The starting design is a nanobody set against a PadR-like family transcriptional regulator from Actinomycetes. Every structure and every effect on binding described here comes from prediction, not measurement.

Target sequence: MTGPLLDVLEVLLEHAGGREKPYGWVIMKAVGRSGPTVYGVLDRLEEWGWVTGTWEELSEDEGRPRRRCYEVTPTGRVRAEALLMQRNRPARGFTLFRSPVSDGAR

Starting nanobody: EVQLVESGGGLVQAGGSLRLSCVASGITEPIMFQAWYRQPPGNERDWVATIEGRHPSYADSVKGRFTVSRDNAKNTLYLQMNSLEPEDTATYYCWDGENDIWGQGTLVTVSS

Co-folded model of the target and the binder:
Amino acid sequence: MTGPLLDVLEVLLEHAGGREKPYGWVIMKAVGRSGPTVYGVLDRLEEWGWVTGTWEELSEDEGRPRRRCYEVTPTGRVRAEALLMQRNRPARGFTLFRSPVSDGAR
Amino acid sequence: EVQLVESGGGLVQAGGSLRLSCVASGITEPIMFQAWYRQPPGNERDWVATIEGRHPSYADSVKGRFTVSRDNAKNTLYLQMNSLEPEDTATYYCWDGENDIWGQGTLVTVSS
Repeated sequence: MTGPLLDVLEVLLEHAGGREKPYGWVIMKAVGRSGPTVYGVLDRLEEWGWVTGTWEELSEDEGRPRRRCYEVTPTGRVRAEALLMQRNRPARGFTLFRSPVSDGAR
Repeated sequence: EVQLVESGGGLVQAGGSLRLSCVASGITEPIMFQAWYRQPPGNERDWVATIEGRHPSYADSVKGRFTVSRDNAKNTLYLQMNSLEPEDTATYYCWDGENDIWGQGTLVTVSS
């Protein structure tokens, strides 16, 4: 498993409990690696069945480009969480959209 | 500095085909989020097709007739246009979605 792969998994798991799936371009910017590297990782994760990519649904009136969204599968979540824990990179995907922790964490 | 240059436009009869190219220069990595737009005479610029990673998507008006593709080794984005209709007449632009950069366009005229 490579550093770019682990970085992409962290970003995906951080979004896993959220209301909206991240777009590929958003994932690329969050990871901070080259486009070919990040999209290559996403392709591999799709091939493994850990991630699915889908096009957003737009009405005909919305004329703008459809964006590709990515989501961790149930199998992918289990395996990604285990891998990240093994590498001391535990993910906090279920807490991504909660209120700032400083307000209530004392 | 990123620059995009479109080519391949011209005059074609209805039912014909053209292939547009968009060559990128000044990049250090292949562009993975790109699109084609077109501006018909006297009209606003409309989205035609997007390629993100290896996955294309198309406006309903061109599905089944147009194909977008990319050659990363040549830093070139393509638009294969088949079964052209007079309504496809427009200036076609490529767009780099990562840097928000546009080419200068290539004119396609489809005669009836």

Residues are numbered sequentially along each chain, not by an antibody scheme. The binder's CDR1 lies on a helical surface, with Met32 against the target's Gly35, Pro36 and Tyr39, and Phe33 against its Trp25. In CDR2, Glu52 hydrogen-bonds to the target's Tyr39 and nearby backbone, Arg54 pairs with its Asp43, and His55 hydrogen-bonds to its Glu46. Glu98 in CDR3 rests on the target's Trp25 and Met28, while framework Trp47 meets the target loop at Arg64 and Pro65.

## Variant 1

At first pass, His55Leu + Pro56Met + Gly97Gln seems to hurt predicted binding badly. No reliable complex emerges. Leucine cannot keep His55's hydrogen bond to the target's Glu46, a plausible cost, though the other two substitutions, at barely contacting positions in CDR2 and CDR3, may contribute.

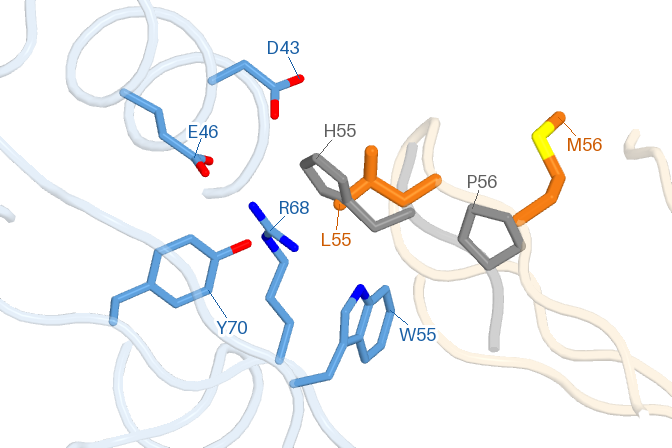
His55Leu and Pro56Met near the target's Glu46, Trp55 and Arg68, with old side chains gray, new ones orange and target residues blue. In every panel, a dashed line is a polar contact in that particular model; the text counts only contacts that most of the models share.

## Variant 2

When Phe33Gln + Glu98Met is introduced, predicted binding is essentially unchanged. Gln33 only grazes the target's Trp25, where phenylalanine packed, while Met98 keeps the contacts with its Trp25 and Met28. New packing on the target's Pro65 and Trp55 may compensate. The starting design stays.

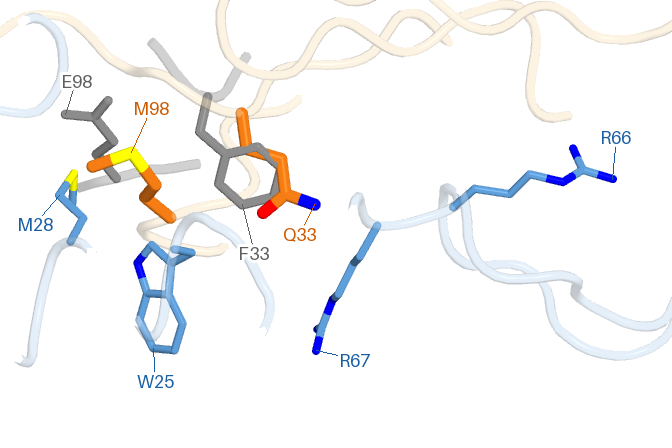
Phe33Gln and Glu98Met beside the target's Trp25, Met28, Arg66 and Arg67.

## Variant 3

The Glu29Gly + Met32Ile + Arg54Lys variant falls far below the starting design in predicted binding. It finds no convincing placement. Glycine removes the side chain lying on the target's Ser34 and Pro36, isoleucine reshapes the neighbouring contact, and lysine shortens the reach to its Asp43; their effects cannot be separated.

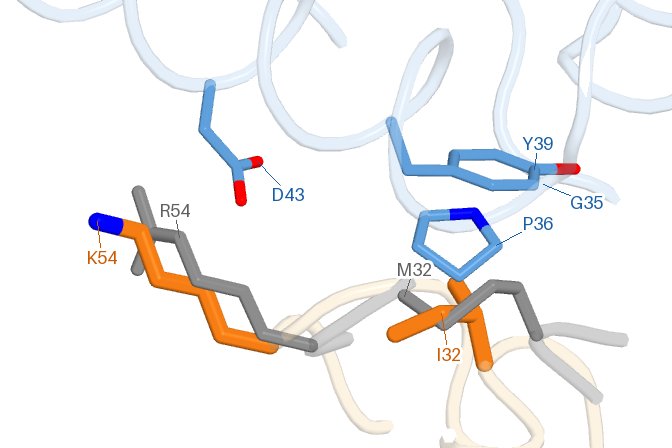
Met32Ile and Arg54Lys with the target's Gly35, Pro36, Tyr39 and Asp43.

## Variant 4

Met32Ile + Pro56Met + Glu98Ile looks very damaging to predicted binding. Again there is no dependable structure to inspect. Branched side chains replace flexible ones facing the target's Pro36 and Trp25, and CDR2 loses a proline that may hold its shape.

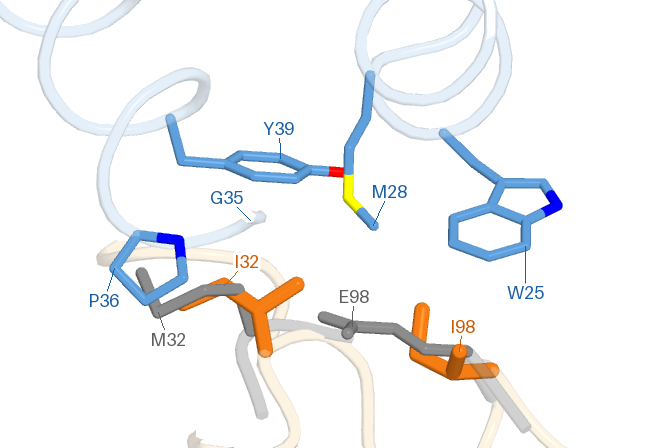
Met32Ile and Glu98Ile with the target's Trp25, Met28, Pro36 and Tyr39.

## Variant 5

With Arg54Tyr + Gly97Asp, predicted binding weakens. Tyr54 packs on the target's Tyr39 and Asp43 but cannot form arginine's salt bridge, and Asp97 finds no steady partner. Extra packing by the binder's Phe33 and Tyr37 evidently does not make up the difference.

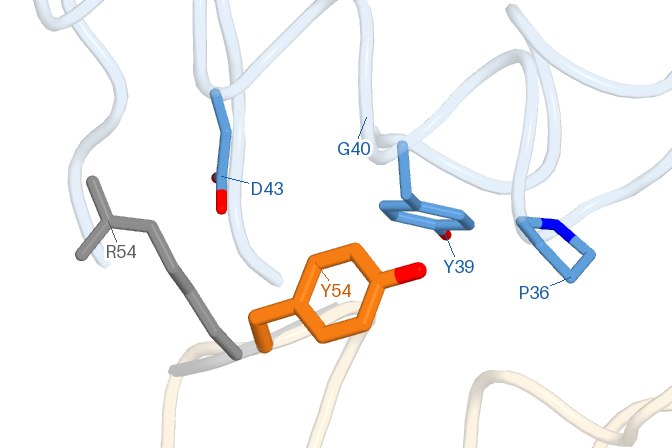
Arg54Tyr among the target's Pro36, Tyr39 and Asp43.

## Variant 6

The His55Val + Tyr58Trp variant underperforms the starting design in predicted binding. Val55 still packs on the target's Trp55 and Arg68 but loses the hydrogen bond to its Glu46. Trp58 loses the backbone hydrogen bond to the target's Arg66. Either polar loss could explain the decline.

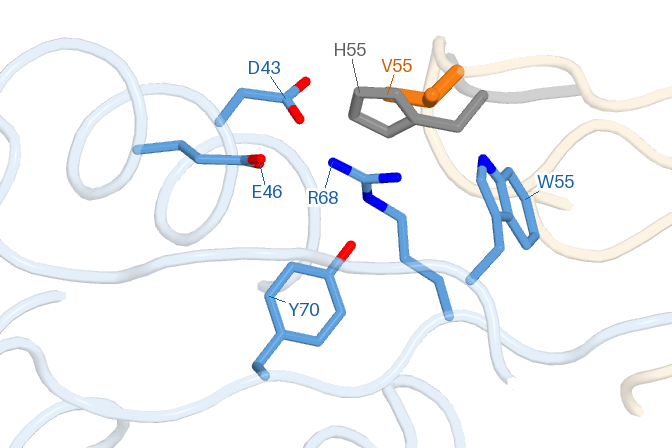
His55Val beside the target's Glu46, Trp55 and Arg68.

## Variant 7

Glu29Arg + Arg54Ser + Glu98Tyr appears to cut predicted binding sharply. The complex is too uncertain to read. Serine gives up the salt bridge to the target's Asp43, while a charge reversal near its Pro36 and a bulky ring near its Trp25 add other possible costs.

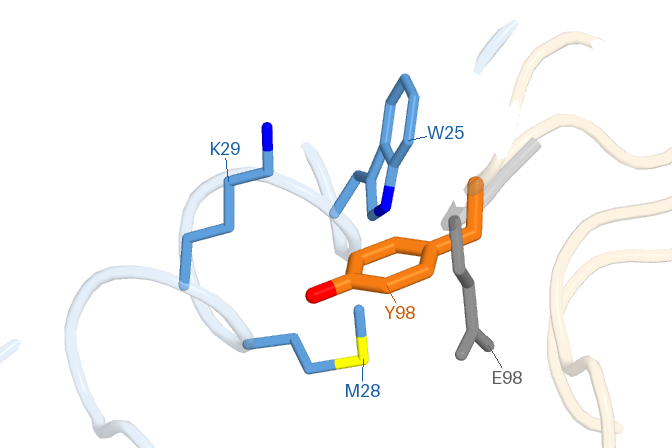
Glu98Tyr near the target's Trp25, Met28 and Lys29.

## Variant 8

Introducing Gly53Pro + Ser57Thr greatly weakens predicted binding. No clear binding mode remains. Gly53 hardly touches the target's Tyr39, but proline could distort the backbone between the binder's Glu52 and Arg54. Threonine also adds a branch against the target's Trp55.

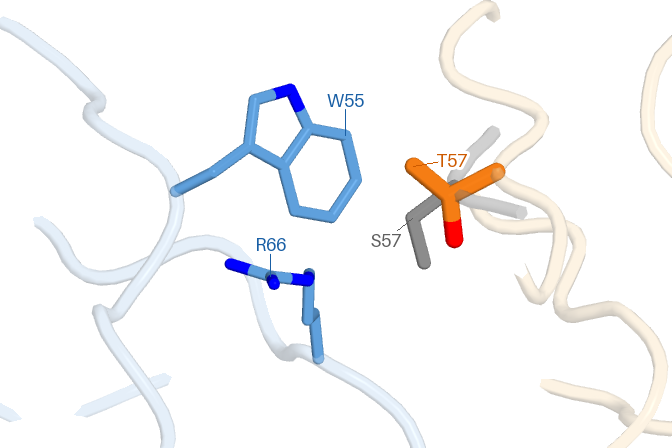
Ser57Thr beside the target's Trp55 and Arg66.

## Variant 9

The Glu29Leu + Gly53Pro variant trails the starting design by a wide margin in predicted binding. It too lacks a reliable placement. A second such result with Pro53 strengthens the suspicion about CDR2's backbone, although leucine near the target's Ser34 and Pro36 is not cleared.

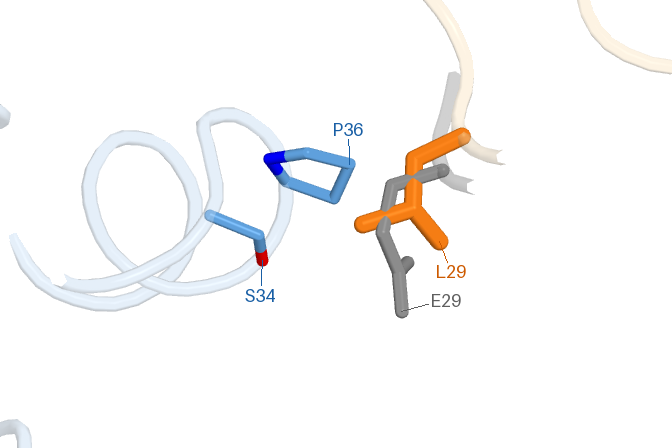
Glu29Leu next to the target's Ser34 and Pro36.

## Variant 10

Gly53Asp + Gly97Leu seems to hurt predicted binding. Asp53 gains packing on the target's Tyr39 but brings a negative charge close to its Asp43, and that repulsion is a likely cost. Leu97 only brushes the target's Trp25 and Pro65.

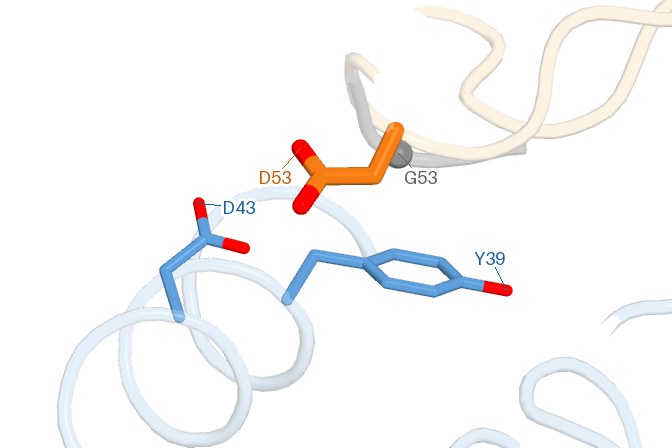
Gly53Asp with the target's Tyr39 and Asp43.

## Variant 11

When Glu29Phe + Met32Leu + His55Trp goes in, predicted binding drops steeply. No trustworthy complex forms. Tryptophan may be too large for histidine's place beside the target's Glu46 and Arg68, but both CDR1 contacts on the target's Pro36 change as well.

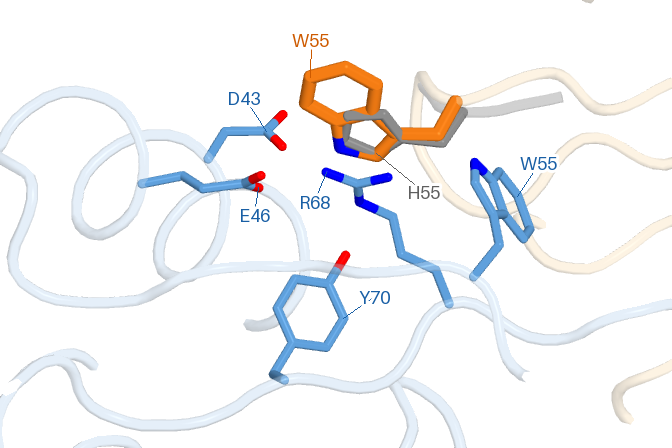
The binder's His55Trp near the target's Glu46, Trp55 and Arg68.

## Variant 12

The Ser57Asn + Gly97Met variant outperforms the starting design in predicted binding. Asn57 keeps serine's contact with the target's Trp55 and also reaches its Arg66, while Met97 only skims its Trp25. The binder's Phe33 gains packing on the target's Met28 and Tyr39, which may help offset Glu52's lost hydrogen bond to the target's Gly24 backbone. Both substitutions are carried forward as the best design so far.

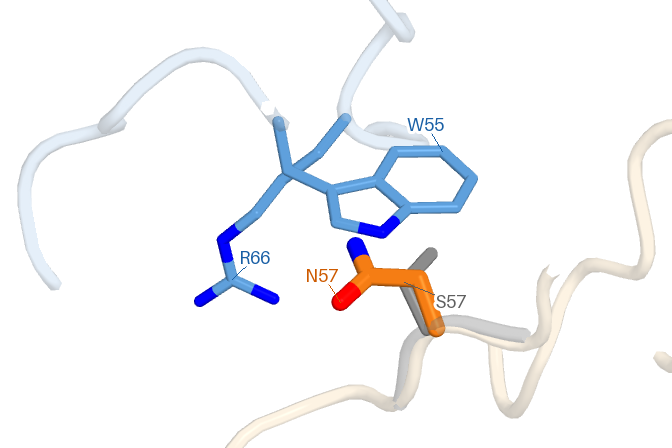
Ser57Asn beside the target's Trp55 and Arg66.

## Variant 13

Glu52Trp + Asn57Met looks severely harmful to predicted binding. The nanobody has no settled position. A large ring replaces the carboxylate that hydrogen-bonds to the target's Tyr39, plausibly crowding the site, and methionine removes the polar group beside its Arg66.

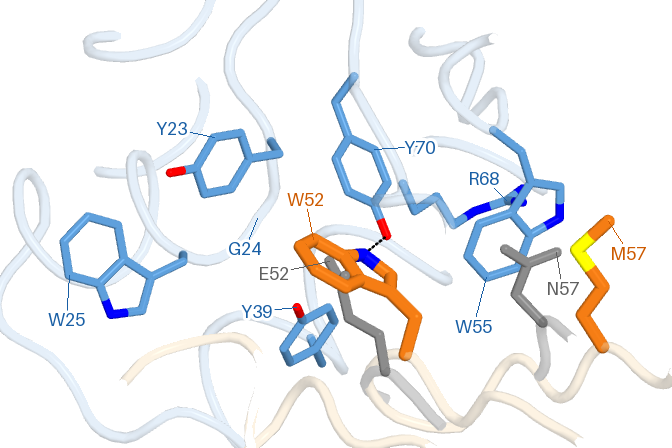
Glu52Trp and Asn57Met among the target's Trp25, Tyr39, Trp55 and Arg68.

## Variant 14

Adding Pro30Asp + Met32Ile + Tyr58Arg to the best design so far improves predicted binding. Ile32 keeps methionine's contacts with the target's Gly35, Pro36 and Tyr39, and Arg58 keeps the backbone hydrogen bond to its Arg66. Asp30 largely withdraws from the target's Pro36, while the binder's Glu29 packs there and lets go of its Ser34.

These contacts do not explain the gain, but Ile32, present in variants 3 and 4, is clearly acceptable in this setting. All three substitutions are kept.

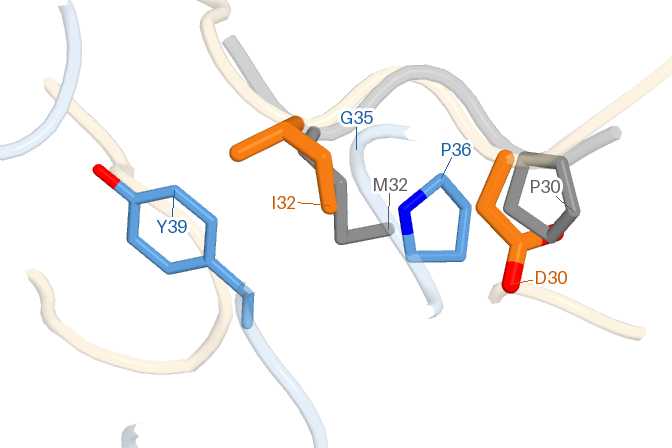
Pro30Asp and Met32Ile against the target's Gly35, Pro36 and Tyr39.

## Variant 15

The Glu29Ser + Arg54Lys variant falls short of the best design so far in predicted binding. Ser29 scarcely reaches the target's Pro36, and Lys54 loses both the packing and the salt bridge at its Asp43. Positive charge alone does not seem to preserve that contact.

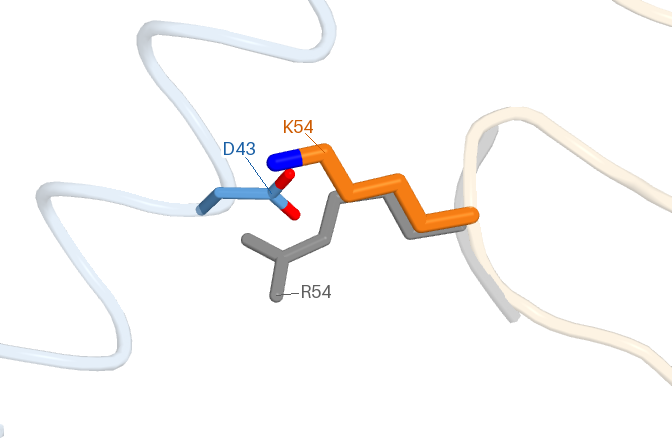
Arg54Lys beside the target's Asp43.

## Variant 16

Ile32Arg + Glu98Arg appears to undermine predicted binding severely. No credible complex is found. Arginine probably suits the largely nonpolar patch at the target's Gly35, Pro36 and Tyr39 poorly, though the charge reversal beside its Trp25 may also matter.

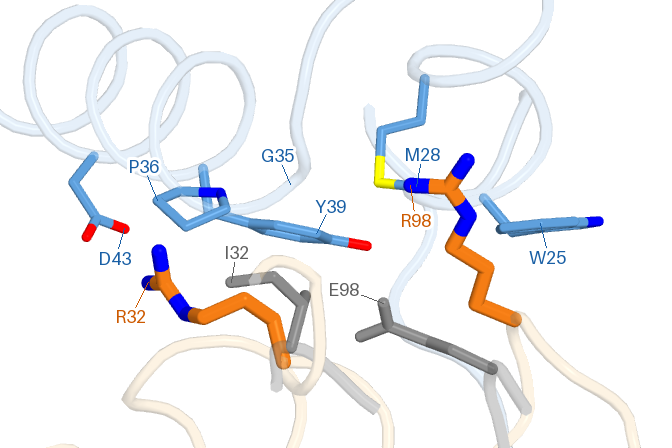
Ile32Arg and Glu98Arg facing the target's Trp25, Met28, Pro36 and Tyr39.

## Variant 17

When Gln34Trp + Asn57Asp enters the best design so far, predicted binding improves. Asp57 still packs on the target's Trp55 and now forms a salt bridge with its Arg66, the likeliest source of the gain. Position 34 in CDR1 makes no steady target contact before or after, though an indirect effect is possible. Both are carried forward.

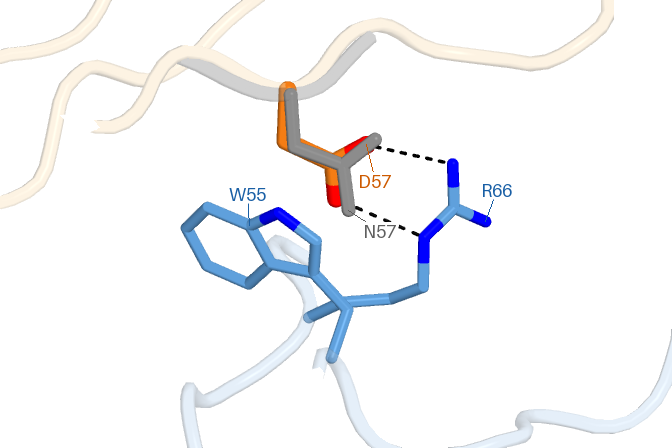
Asn57Asp with the target's Trp55 and Arg66.

## Variant 18

The Ile32Thr + Phe33Leu + Arg54Ala variant lands far below the best design so far in predicted binding. Each smaller side chain gives something up: Thr32 loses the target's Gly35, Leu33 its Trp25 and Met28, and Ala54 nearly all contact with its Asp43. The binder's Glu98 also leaves the target's Trp25, and His55 loses a hydrogen bond to its Asp43. The damage is probably cumulative.

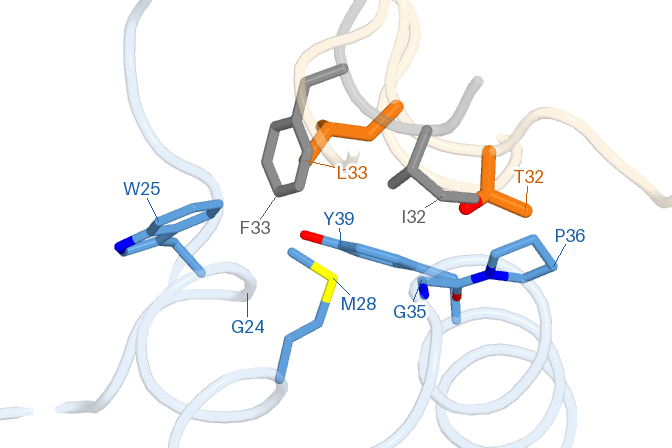
Ile32Thr and Phe33Leu over the target's Trp25, Met28, Gly35 and Tyr39.

## What the target asks of a binder

The best design overall is variant 17, predicted to bind far better than the start, with a confidently modelled interface. It carries Pro30Asp + Met32Ile + Gln34Trp + Ser57Asp + Tyr58Arg + Gly97Met.

Final nanobody: EVQLVESGGGLVQAGGSLRLSCVASGITEDIIFWAWYRQPPGNERDWVATIEGRHPDRADSVKGRFTVSRDNAKNTLYLQMNSLEPEDTATYYCWDMENDIWGQGTLVTVSS

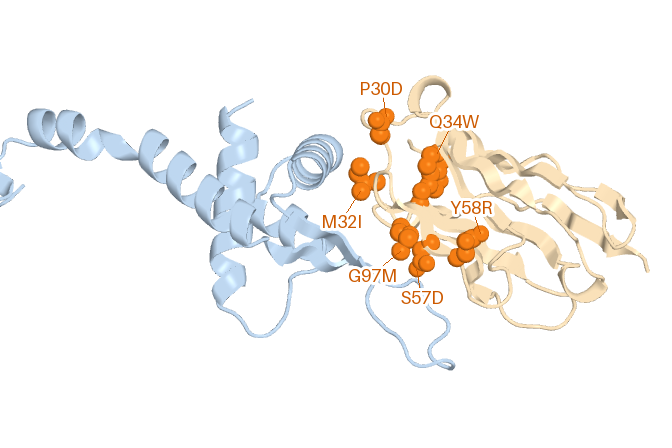
The final complex, target pale blue and binder pale orange, with side chains that differ from the start as orange spheres.

Since substitutions always came in groups, preferences at individual positions are inferences. On the target's helices, the predictions favor nonpolar cover: isoleucine or methionine at binder position 32 over Gly35, Pro36 and Tyr39, and phenylalanine at 33 across Trp25, Met28 and Tyr39. Position 98 can meet the target's Trp25 with either glutamate or methionine.

In CDR2 they favor polar side chains: Glu52 for the target's Tyr39, Arg54 against its Asp43, and His55 hydrogen-bonding to its Asp43, Glu46 and Arg68. The target's Arg66 suits acidic partners, forming salt bridges with the binder's Asp57 and Asp60 while hydrogen-bonding to the backbone at 58. Next to it, the target's Pro65 takes packing from the binder's Tyr37, Trp47 and Met97.

The predictions argue against proline or aspartate at binder position 53, arginine at 32, tryptophan at 52, replacing Arg54 or His55, and shrinking the side chains at 32 and 33 together.